How can one small protein satisfy a surface that mixes charged side chains, exposed backbone groups and greasy patches, most of them on loops? That is the problem this site on an NAD(P)-dependent oxidoreductase from Methylocystaceae poses for a helical, 70-residue minibinder.

Target sequence: MRVFLTGGSGFLGAEATRLLVEAGHECAVLLRGDIEATRLAPLAARLHAIRGDLFAPESYREALTNFAPDALLHSGWRGVAGAERNDLGQLDNIVATGRLAAAAADAGARVLIGVGSQAEYGLLSGRVAEDAATEPTTLYGVAKLAAGRALLAIAAERGLRAVWGRVFSLYGPGEARLWLVPSLIRAFAAGRSPDLTPCEQIWEFTHVCDAAAALLALLDHEAHGVFNIGSGEPTPLRDAVLLLRDLTAPGVAPGFGRTPYRPDQIMHLEADISRICAATGWRPREPLARGFAETVEWFRSGGGEKIVNHVL

Starting binder: MDIFLDPKNKPVHRAVLRLILGGPSDDEIDDYLSDGDDASADQEGQNMMAEVRADPKKEAAFQEILKKYL

Predicted starting complex, target first:
Amino acid sequence: MRVFLTGGSGFLGAEATRLLVEAGHECAVLLRGDIEATRLAPLAARLHAIRGDLFAPESYREALTNFAPDALLHSGWRGVAGAERNDLGQLDNIVATGRLAAAAADAGARVLIGVGSQAEYGLLSGRVAEDAATEPTTLYGVAKLAAGRALLAIAAERGLRAVWGRVFSLYGPGEARLWLVPSLIRAFAAGRSPDLTPCEQIWEFTHVCDAAAALLALLDHEAHGVFNIGSGEPTPLRDAVLLLRDLTAPGVAPGFGRTPYRPDQIMHLEADISRICAATGWRPREPLARGFAETVEWFRSGGGEKIVNHVL
Amino acid sequence: MDIFLDPKNKPVHRAVLRLILGGPSDDEIDDYLSDGDDASADQEGQNMMAEVRADPKKEAAFQEILKKYL
């Protein structure tokens, strides 16, 4: 298929792009800058790099039309970290998604795939299925929910197949420096005892390769609607921290209980993945111990030291 | 509330990222802030402070950032 991607240089998007190219798809990626300065540099000769801005449709509309995609994979989003989550700029992502979906459909796309978030559910606890209430508590969650509904509504109006994949917690090689897993690895490798909550929550960790494979499975099958993308394997966060410690620096004591929980801390994060498994046959294939070992090895090989390079 | 989660403190957040990451451009910071997607993003502020506190030079620079913006 001819696939037009946004966010193709991002953590999830780059892995999805790699898998699409390896599966023989022809991919165009929307980039603000030089592809050689991104995670996609190893694939540059095998991709159509389109210079443009997700928030300026005129910057990409002609190239999108000329590419004539069979499918859109929308992984692009502005503002995931920290202070961005409740910034009013989150609302701009809703309009940007709707305009992109319409432009891709006008260009000939017959499948629209977008990347959502567990944040759309809000502070739900326990195993969360797609029919659960959606009560987001951040502008990020509001915008993700609204963008997904806009994409699905645009597709329905035009008789197109569409998927909104709600991603749960991701990890793996190439994850940005200040996220949980890379930060713990870096602290342990430096012989530092990180200041942690009691880490009593039940959590999940979805390997980025498994999440990317889920997006491909949704593309390859007659899937339509909202699908959770997660590990489906609840893990005590304390056990995950100890596993990372044992793989990195067994002699370092984690600082459990040195930091209080936030008042709004999710104490049980778990995706029900039954819907995607039934629709596509996709299952997560990366056991946590192996995925963490791979991530530690990526760090030791110098992957985590190139902060200013492609990972940023 | 964590100072890095308050939208009013975006200039502080960006200045601390510049301090930790070794002076990246504004576009590189924007790419960083839009990278990744999961429930662990709330931990970023605590991880930023761990990086600052591990280096006395960074701790001193962080106090100057606070004086400038807060």
């Amino acid at each position: 298929m001819r696939v037009f991607l946004t966010g193709g240089s991002g953590f999830l998007g780059a892995e999805a792009t790699r898998l699409l190219v390896e599966a023989g798809h022809e991919c165009a990626v929307l980039l603000r800058g030089d592809i050689e300065a991104t995670r996609l540099a190893p694939l540059a000769a095998r991709l159509h790099a389109i210079r443009g801005d997700l928030f300026a449709p005129e910057s990409y509309r002609e190239a999108l039309t000329n590419f004539a995609p069979d499918a859109l994979l929308h992984s692009g989003w502005r503002g995931v970290a920290g202070a961005e989550r409740n910034d009013l700029g989150q609302l701009d992502n809703i309009v940007a998604t709707g305009r992109l979906a319409a432009a891709a459909a006008d260009a000939g796309a017959r499948v629209l795939i977008g990347v959502g978030s567990q944040a759309e559910y809000g502070l739900l606890s326990g195993r969360v299925a797609e029919d659960a209430a959606t009560e987001p508590t951040t502008l990020y969650g509001v915008a993700k929910l609204a963008a997904g509904r806009a994409l699905l509504a645009i597709a329905a109006e035009r008789g197109l197949r569409a998927v909104w994949g709600r991603v749960f917690s991701l990890y793996g090689p190439g994850e940005a420096r200040l996220w949980l897993v890379p930060s713990l690895i870096r602290a342990f490798a430096a012989g530092r005892s990180p200041d942690l909550t009691p880490c009593e929550q039940i959590w999940e960790f979805t390997h980025v390769c498994d999440a990317a494979a889920a997006l491909l499975a949704l593309l390859d099958h007659e899937a339509h609607g909202v699908f959770n993308i997660g590990s489906g394997e609840p893990t005590p966060l304390r056990d995950a921290v100890l596993l990372l410690r044992d793989l990195t620096a067994p002699g370092v004591a984690p600082g459990f209980g040195r930091t209080p929980y936030r008042p709004d801390q999710i104490m049980h994060l778990e995706a029900d993945i039954s819907r995607i498994c039934a629709a596509t046959g996709w299952r997560p294939r990366e056991p946590l111990a192996r995925g963490f070992a791979e991530t530690v090895e990526w760090f030791r090989s110098g992957g985590g030291e190139k902060i200013v390079n492609h990972v940023l | 509330m964590d100072i890095f989660l308050d939208p009013k403190n975006k200039p502080v957040h960006r200045a601390v990222l510049r301090l930790i990451l070794g002076g990246p451009s504004d576009d590189e910071i924007d790419d960083y802030l839009s990278d990744g997607d999961d429930a662990s993003a709330d931990q970023e502020g605590q991880n930023m402070m761990a990086e600052v506190r591990a280096d006395p030079k960074k701790e001193a620079a962080f106090q100057e950032i606070l004086k400038k913006y807060l």

Every structure and every effect on binding described here comes from computation, not experiment. Each round alters the parent sequence, meaning the best design so far.

What happens when the binder's loop aspartate becomes methionine, D35->M? The variant underperforms in silico. D35 forms a salt bridge with target R39 and a hydrogen bond to the backbone of target F11. Methionine rests against R39 but can make neither polar interaction, which probably explains the loss.

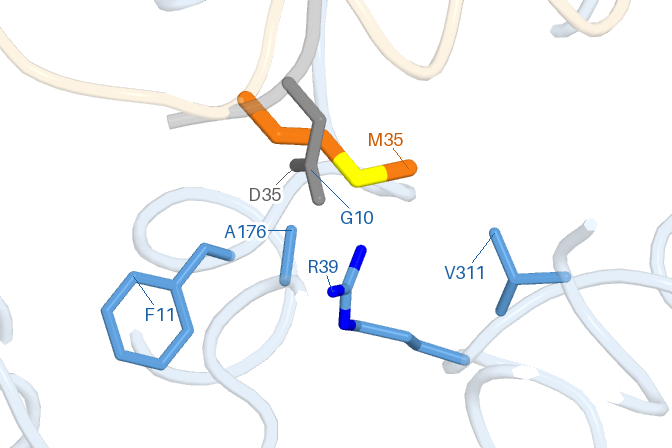
D35->M near target F11 and R39, with the old side chain gray, the new one orange and target residues blue. Each close-up shows one of several predicted models, with close polar atoms joined by dashes; a bond that most other predictions lack is treated as absent in the text.

How does D31->H, in the binder's second helix, fare? Predicted binding is about the same. The salt bridge to target R32 disappears, but histidine hydrogen-bonds to target S9 and the V311 backbone and lies against V311 and L312. These contacts may offset the lost charge pair. The parent sequence stays.

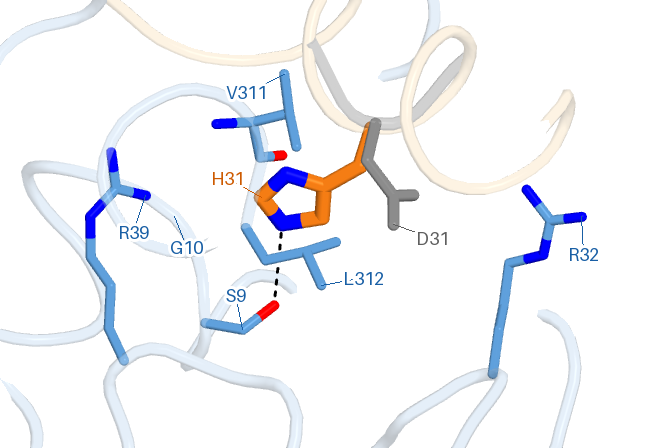
D31->H with target S9, R32, V311 and L312.

What comes of pairing D35->S with A50->T in the third helix? The pair is computed to be neutral and is not kept. Serine contacts target F11 without the aspartate's polar links, while threonine grazes target R192, where alanine had no steady partner. The binder also shifts, so neither substitution's own effect can be separated out.

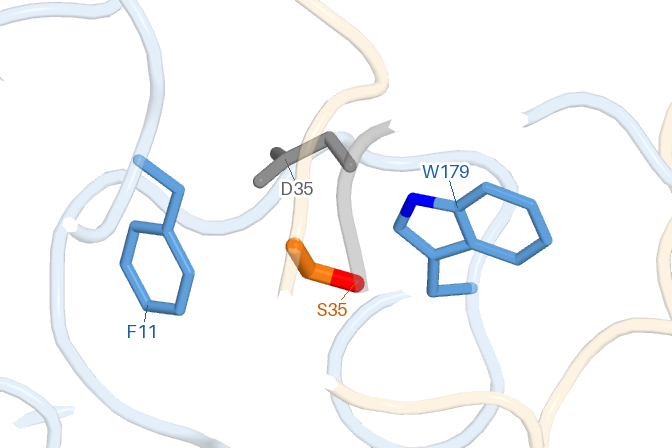
D35->S near target F11 and W179, with the old binder laid onto the new pose.

And the amide at that loop position, D35->Q? It is computed to be unfavorable. The variant has no reliable placement on the target, so its contacts cannot be interpreted. Both lone replacements of D35 suggest that a short, charged side chain suits target F11 and R39 better than a longer, neutral one.

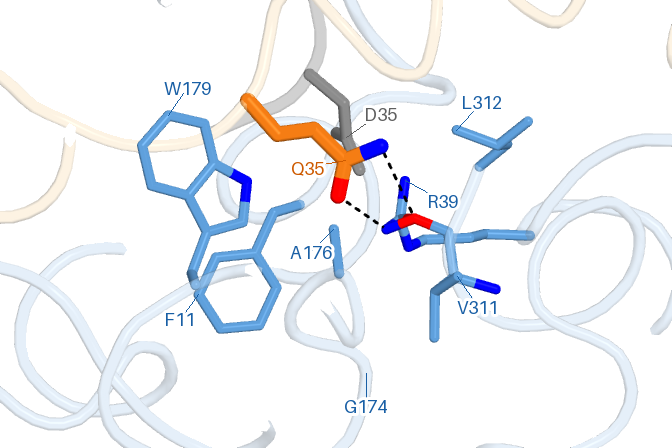
D35->Q with target F11, R39 and W179.

What does E51->W do in the third helix? It leaves predicted binding essentially unchanged and is not adopted. Glutamate pairs with target R177 and R186 and touches L178, whereas tryptophan only brushes target V311. Those salt bridges may contribute little overall, as often happens when water competes for the charges.

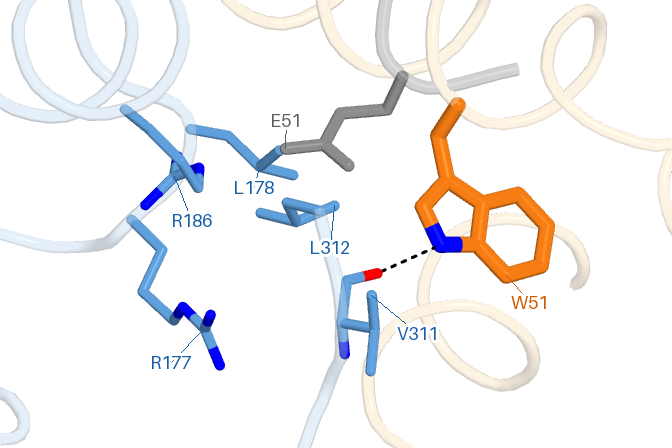
E51->W with target R177, L178, R186 and V311.

How does the first helix respond to K10->H? The substitution is predicted to diminish binding. Lysine bridges two target acids, E84 and D87, while histidine retains only a hydrogen bond and contact with E84. Shorter and mostly uncharged, it seems a poorer partner for this acidic pair.

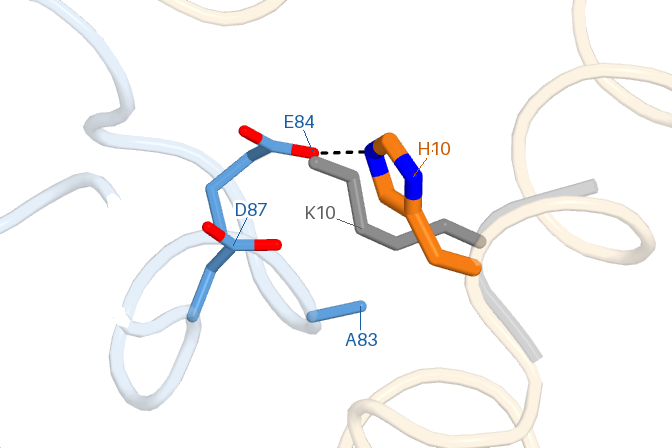
K10->H beside target E84 and D87.

What follows from shortening a first-helix side chain with I20->V? The variant ties with the parent sequence in silico and is set aside. Isoleucine lightly contacts target R177; valine hydrogen-bonds to it through the binder backbone and meets target L178. That bond needs no particular side chain, which may explain the tolerance.

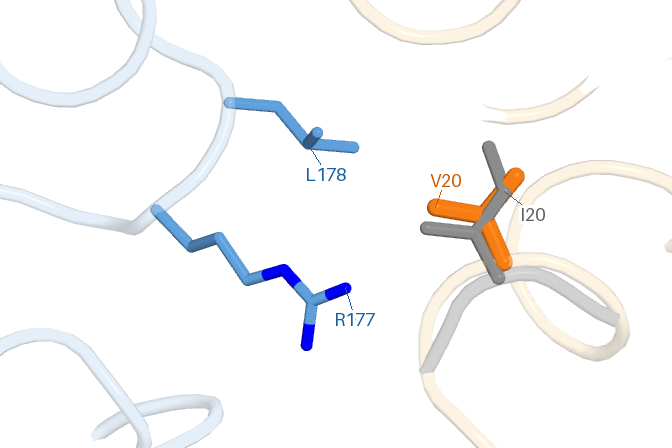
I20->V beside target R177 and L178.

What about Y32->E in the second helix together with S40->Q in the third? This round underperforms in silico. Tyrosine lies against target A176 and L178 and hydrogen-bonds to the L178 backbone, while serine skims target W179 and L180. The variant's binding arrangement is too uncertain to read. Losing the ring is a plausible cost, but either substitution could be responsible.

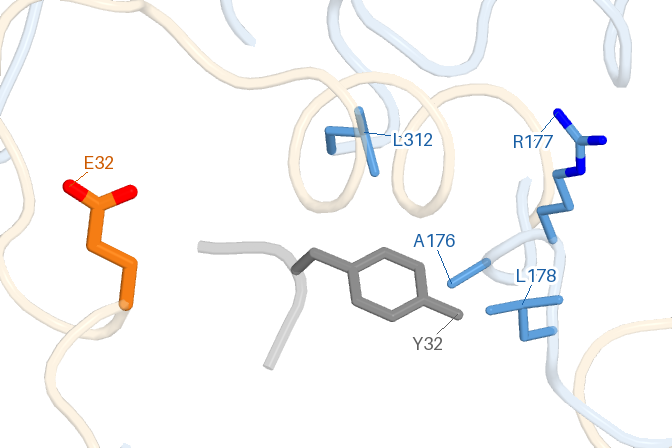
Y32->E near target A176, R177 and L178, with the variant laid onto the earlier design's pose.

How do two loop substitutions, L5->N and P24->A, perform together? They are predicted to boost binding, and both enter the parent sequence. Leucine's packing against target G82 gives way to glancing contacts with G82, A83 and R262, and binder position 24 trades a faint touch on target L312 for one on I307. Elsewhere, binder D2 gains a salt bridge to target R262. The local contacts do not clearly explain the gain, and neither substitution can claim it alone.

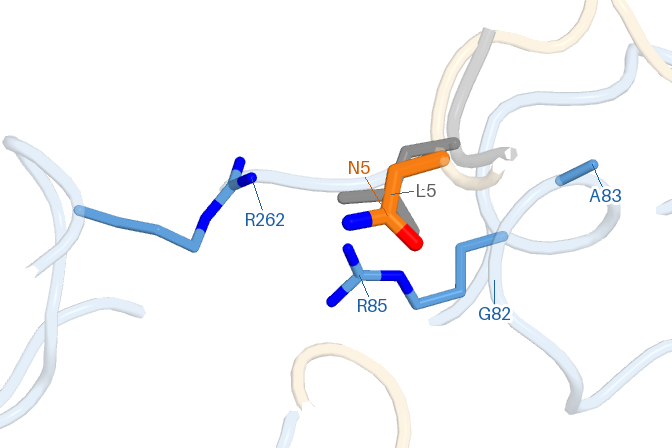
L5->N with target G82, A83 and R262.

What is the effect of E44->F in the third helix? It outperforms the parent sequence in silico and is carried forward. Glutamate hydrogen-bonds to the backbone of target G82, whereas phenylalanine nestles against target A81, L178 and W179. Covering this nonpolar patch with a ring is probably worth more than the lost bond.

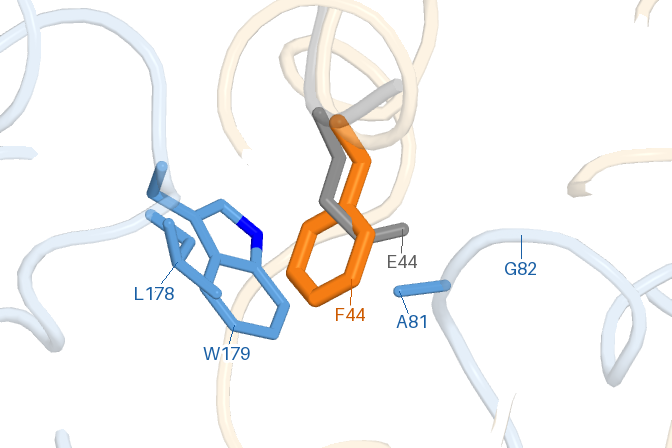
E44->F among target A81, G82, L178 and W179.

Where does L33->A, in the second helix, lead? It is predicted to diminish binding sharply. Leucine makes backbone-to-backbone hydrogen bonds with target V80 and A81 and leans on E84. With alanine, the binder shifts and this backbone bonds to target W179 instead. The salt bridges from binder K10 to target E84 and binder D31 to target R32 also vanish, suggesting that leucine helps seat the wider interface.

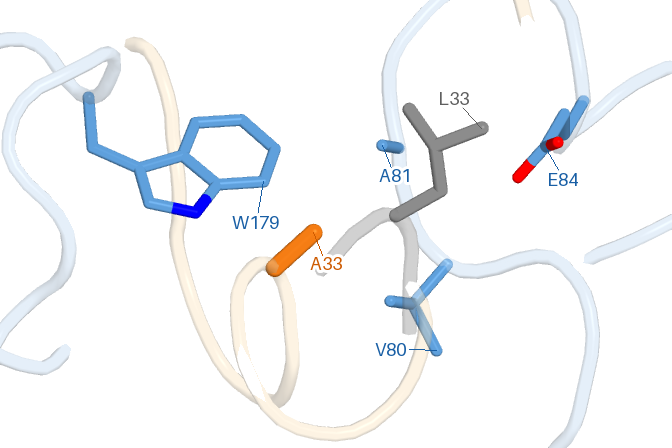
L33->A with target V80, A81, E84 and W179.

What results from F4->M in the binder's opening loop? The change is computed to be unfavorable. Phenylalanine's backbone hydrogen-bonds to that of target A83, which methionine scarcely reaches, and binder R14 loses its salt bridge to target E84. The ring may help indirectly by shaping the loop.

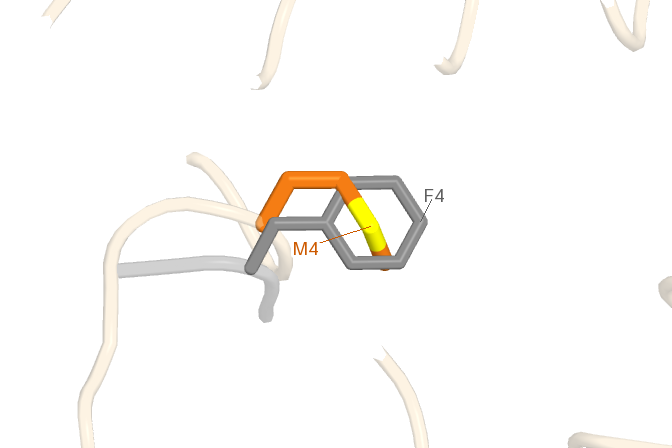
F4->M, with no target residue near enough to be drawn.

How does a flexible side chain compare with a ring in F44->M? Methionine underperforms in silico. It touches the same target residues, A81, L178 and W179, so the partners alone do not explain the difference. A flat, rigid ring may cover them better, and the variant also loses the backbone bond between binder F4 and target A83.

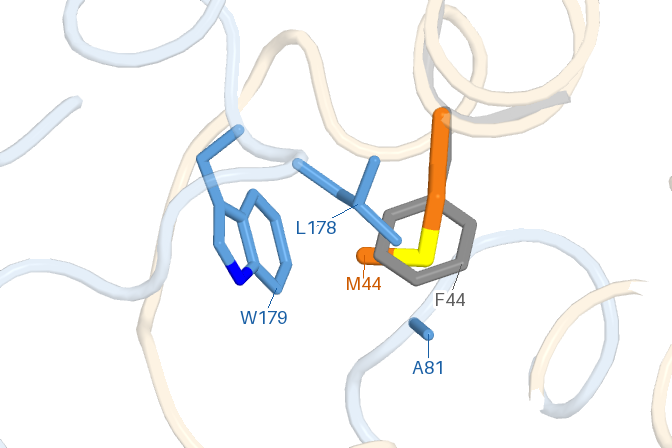
F44->M against target A81, L178 and W179.

What if L33->K places a positive charge beside target E84? The result is computed to be strongly unfavorable. Lysine keeps the backbone bonds to target V80 and A81 and adds a salt bridge to E84. However, binder K10 loses its packing against target E84 and D87, and binder H13 loses its contact with target G82. The new charge may disturb its neighbors, though the contacts do not fully account for so large a loss.

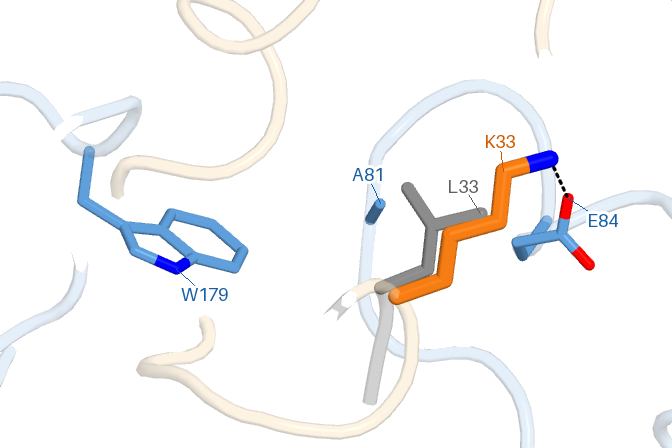
L33->K with target A81, E84 and W179.

What does Y32->E do on its own? It is predicted to diminish binding. In the current parent sequence, tyrosine covers target A176, L178 and W179 and hydrogen-bonds to the R177 and L178 backbone. Glutamate instead pairs with target R39 and hydrogen-bonds to H310 as the binder shifts. These new polar links apparently cannot replace the ring's fit.

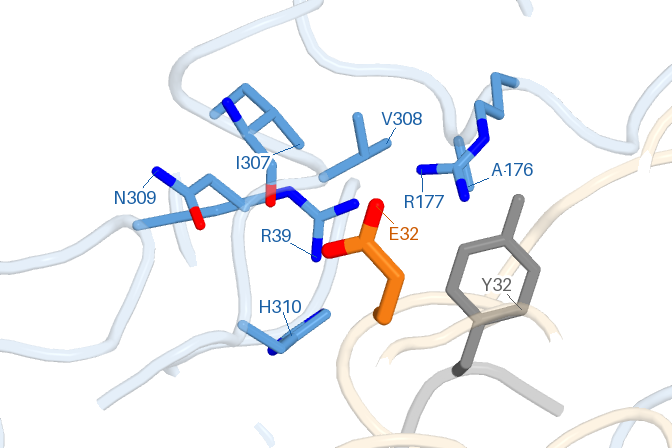
Y32->E with target R39, A176, R177 and H310.

How does H13->Q fare in the first helix? It is computed to be favorable and is kept. Glutamine preserves histidine's contact with target G82 and A83 and adds hydrogen bonds to the A81 and A83 backbone. Its flexible amide, both donor and acceptor, likely suits this loop's exposed peptide groups.

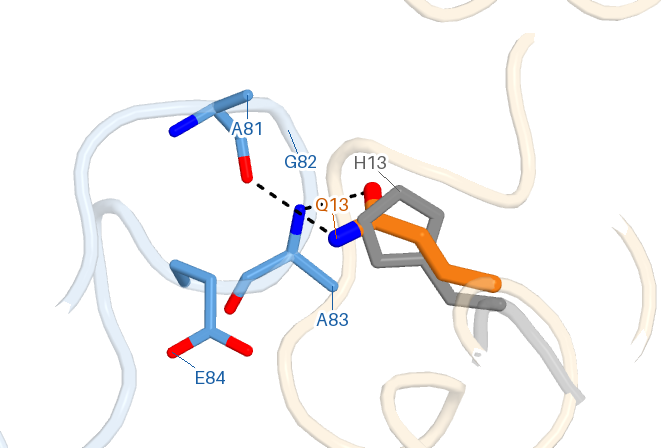
H13->Q beside target A81, G82 and A83.

The best design overall carries L5->N, H13->Q, P24->A and E44->F. It far outperforms the starting binder in silico, and its interface is predicted with confidence.

Final binder: MDIFNDPKNKPVQRAVLRLILGGASDDEIDDYLSDGDDASADQFGQNMMAEVRADPKKEAAFQEILKKYL

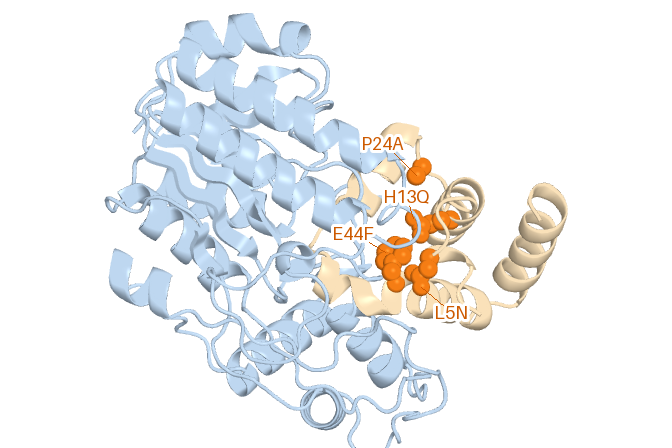
The final complex, with the target pale blue, the binder pale orange and side chains that differ from the start as orange spheres.

The predictions favor a binder that covers the target's nonpolar patch around L178 and W179 with aromatic rings, tyrosine at binder position 32 and phenylalanine at 44. Along the target loop from V80 to D87, they favor leucine at binder position 33, a hydrogen-bonding glutamine at 13, lysine at 10 for the two acids, and phenylalanine at 4. Aspartate at binder position 35 suits target F11 and R39, while binder positions 20, 31 and 51 tolerate the replacements tried.

The predictions argue most strongly against shrinking binder L33 to alanine or charging it with lysine. They also disfavor glutamate at 32 or 44, methionine in place of either phenylalanine, histidine at 10, and long neutral side chains at 35. A new salt bridge is a poor bargain in these models when it unsettles the surrounding packing.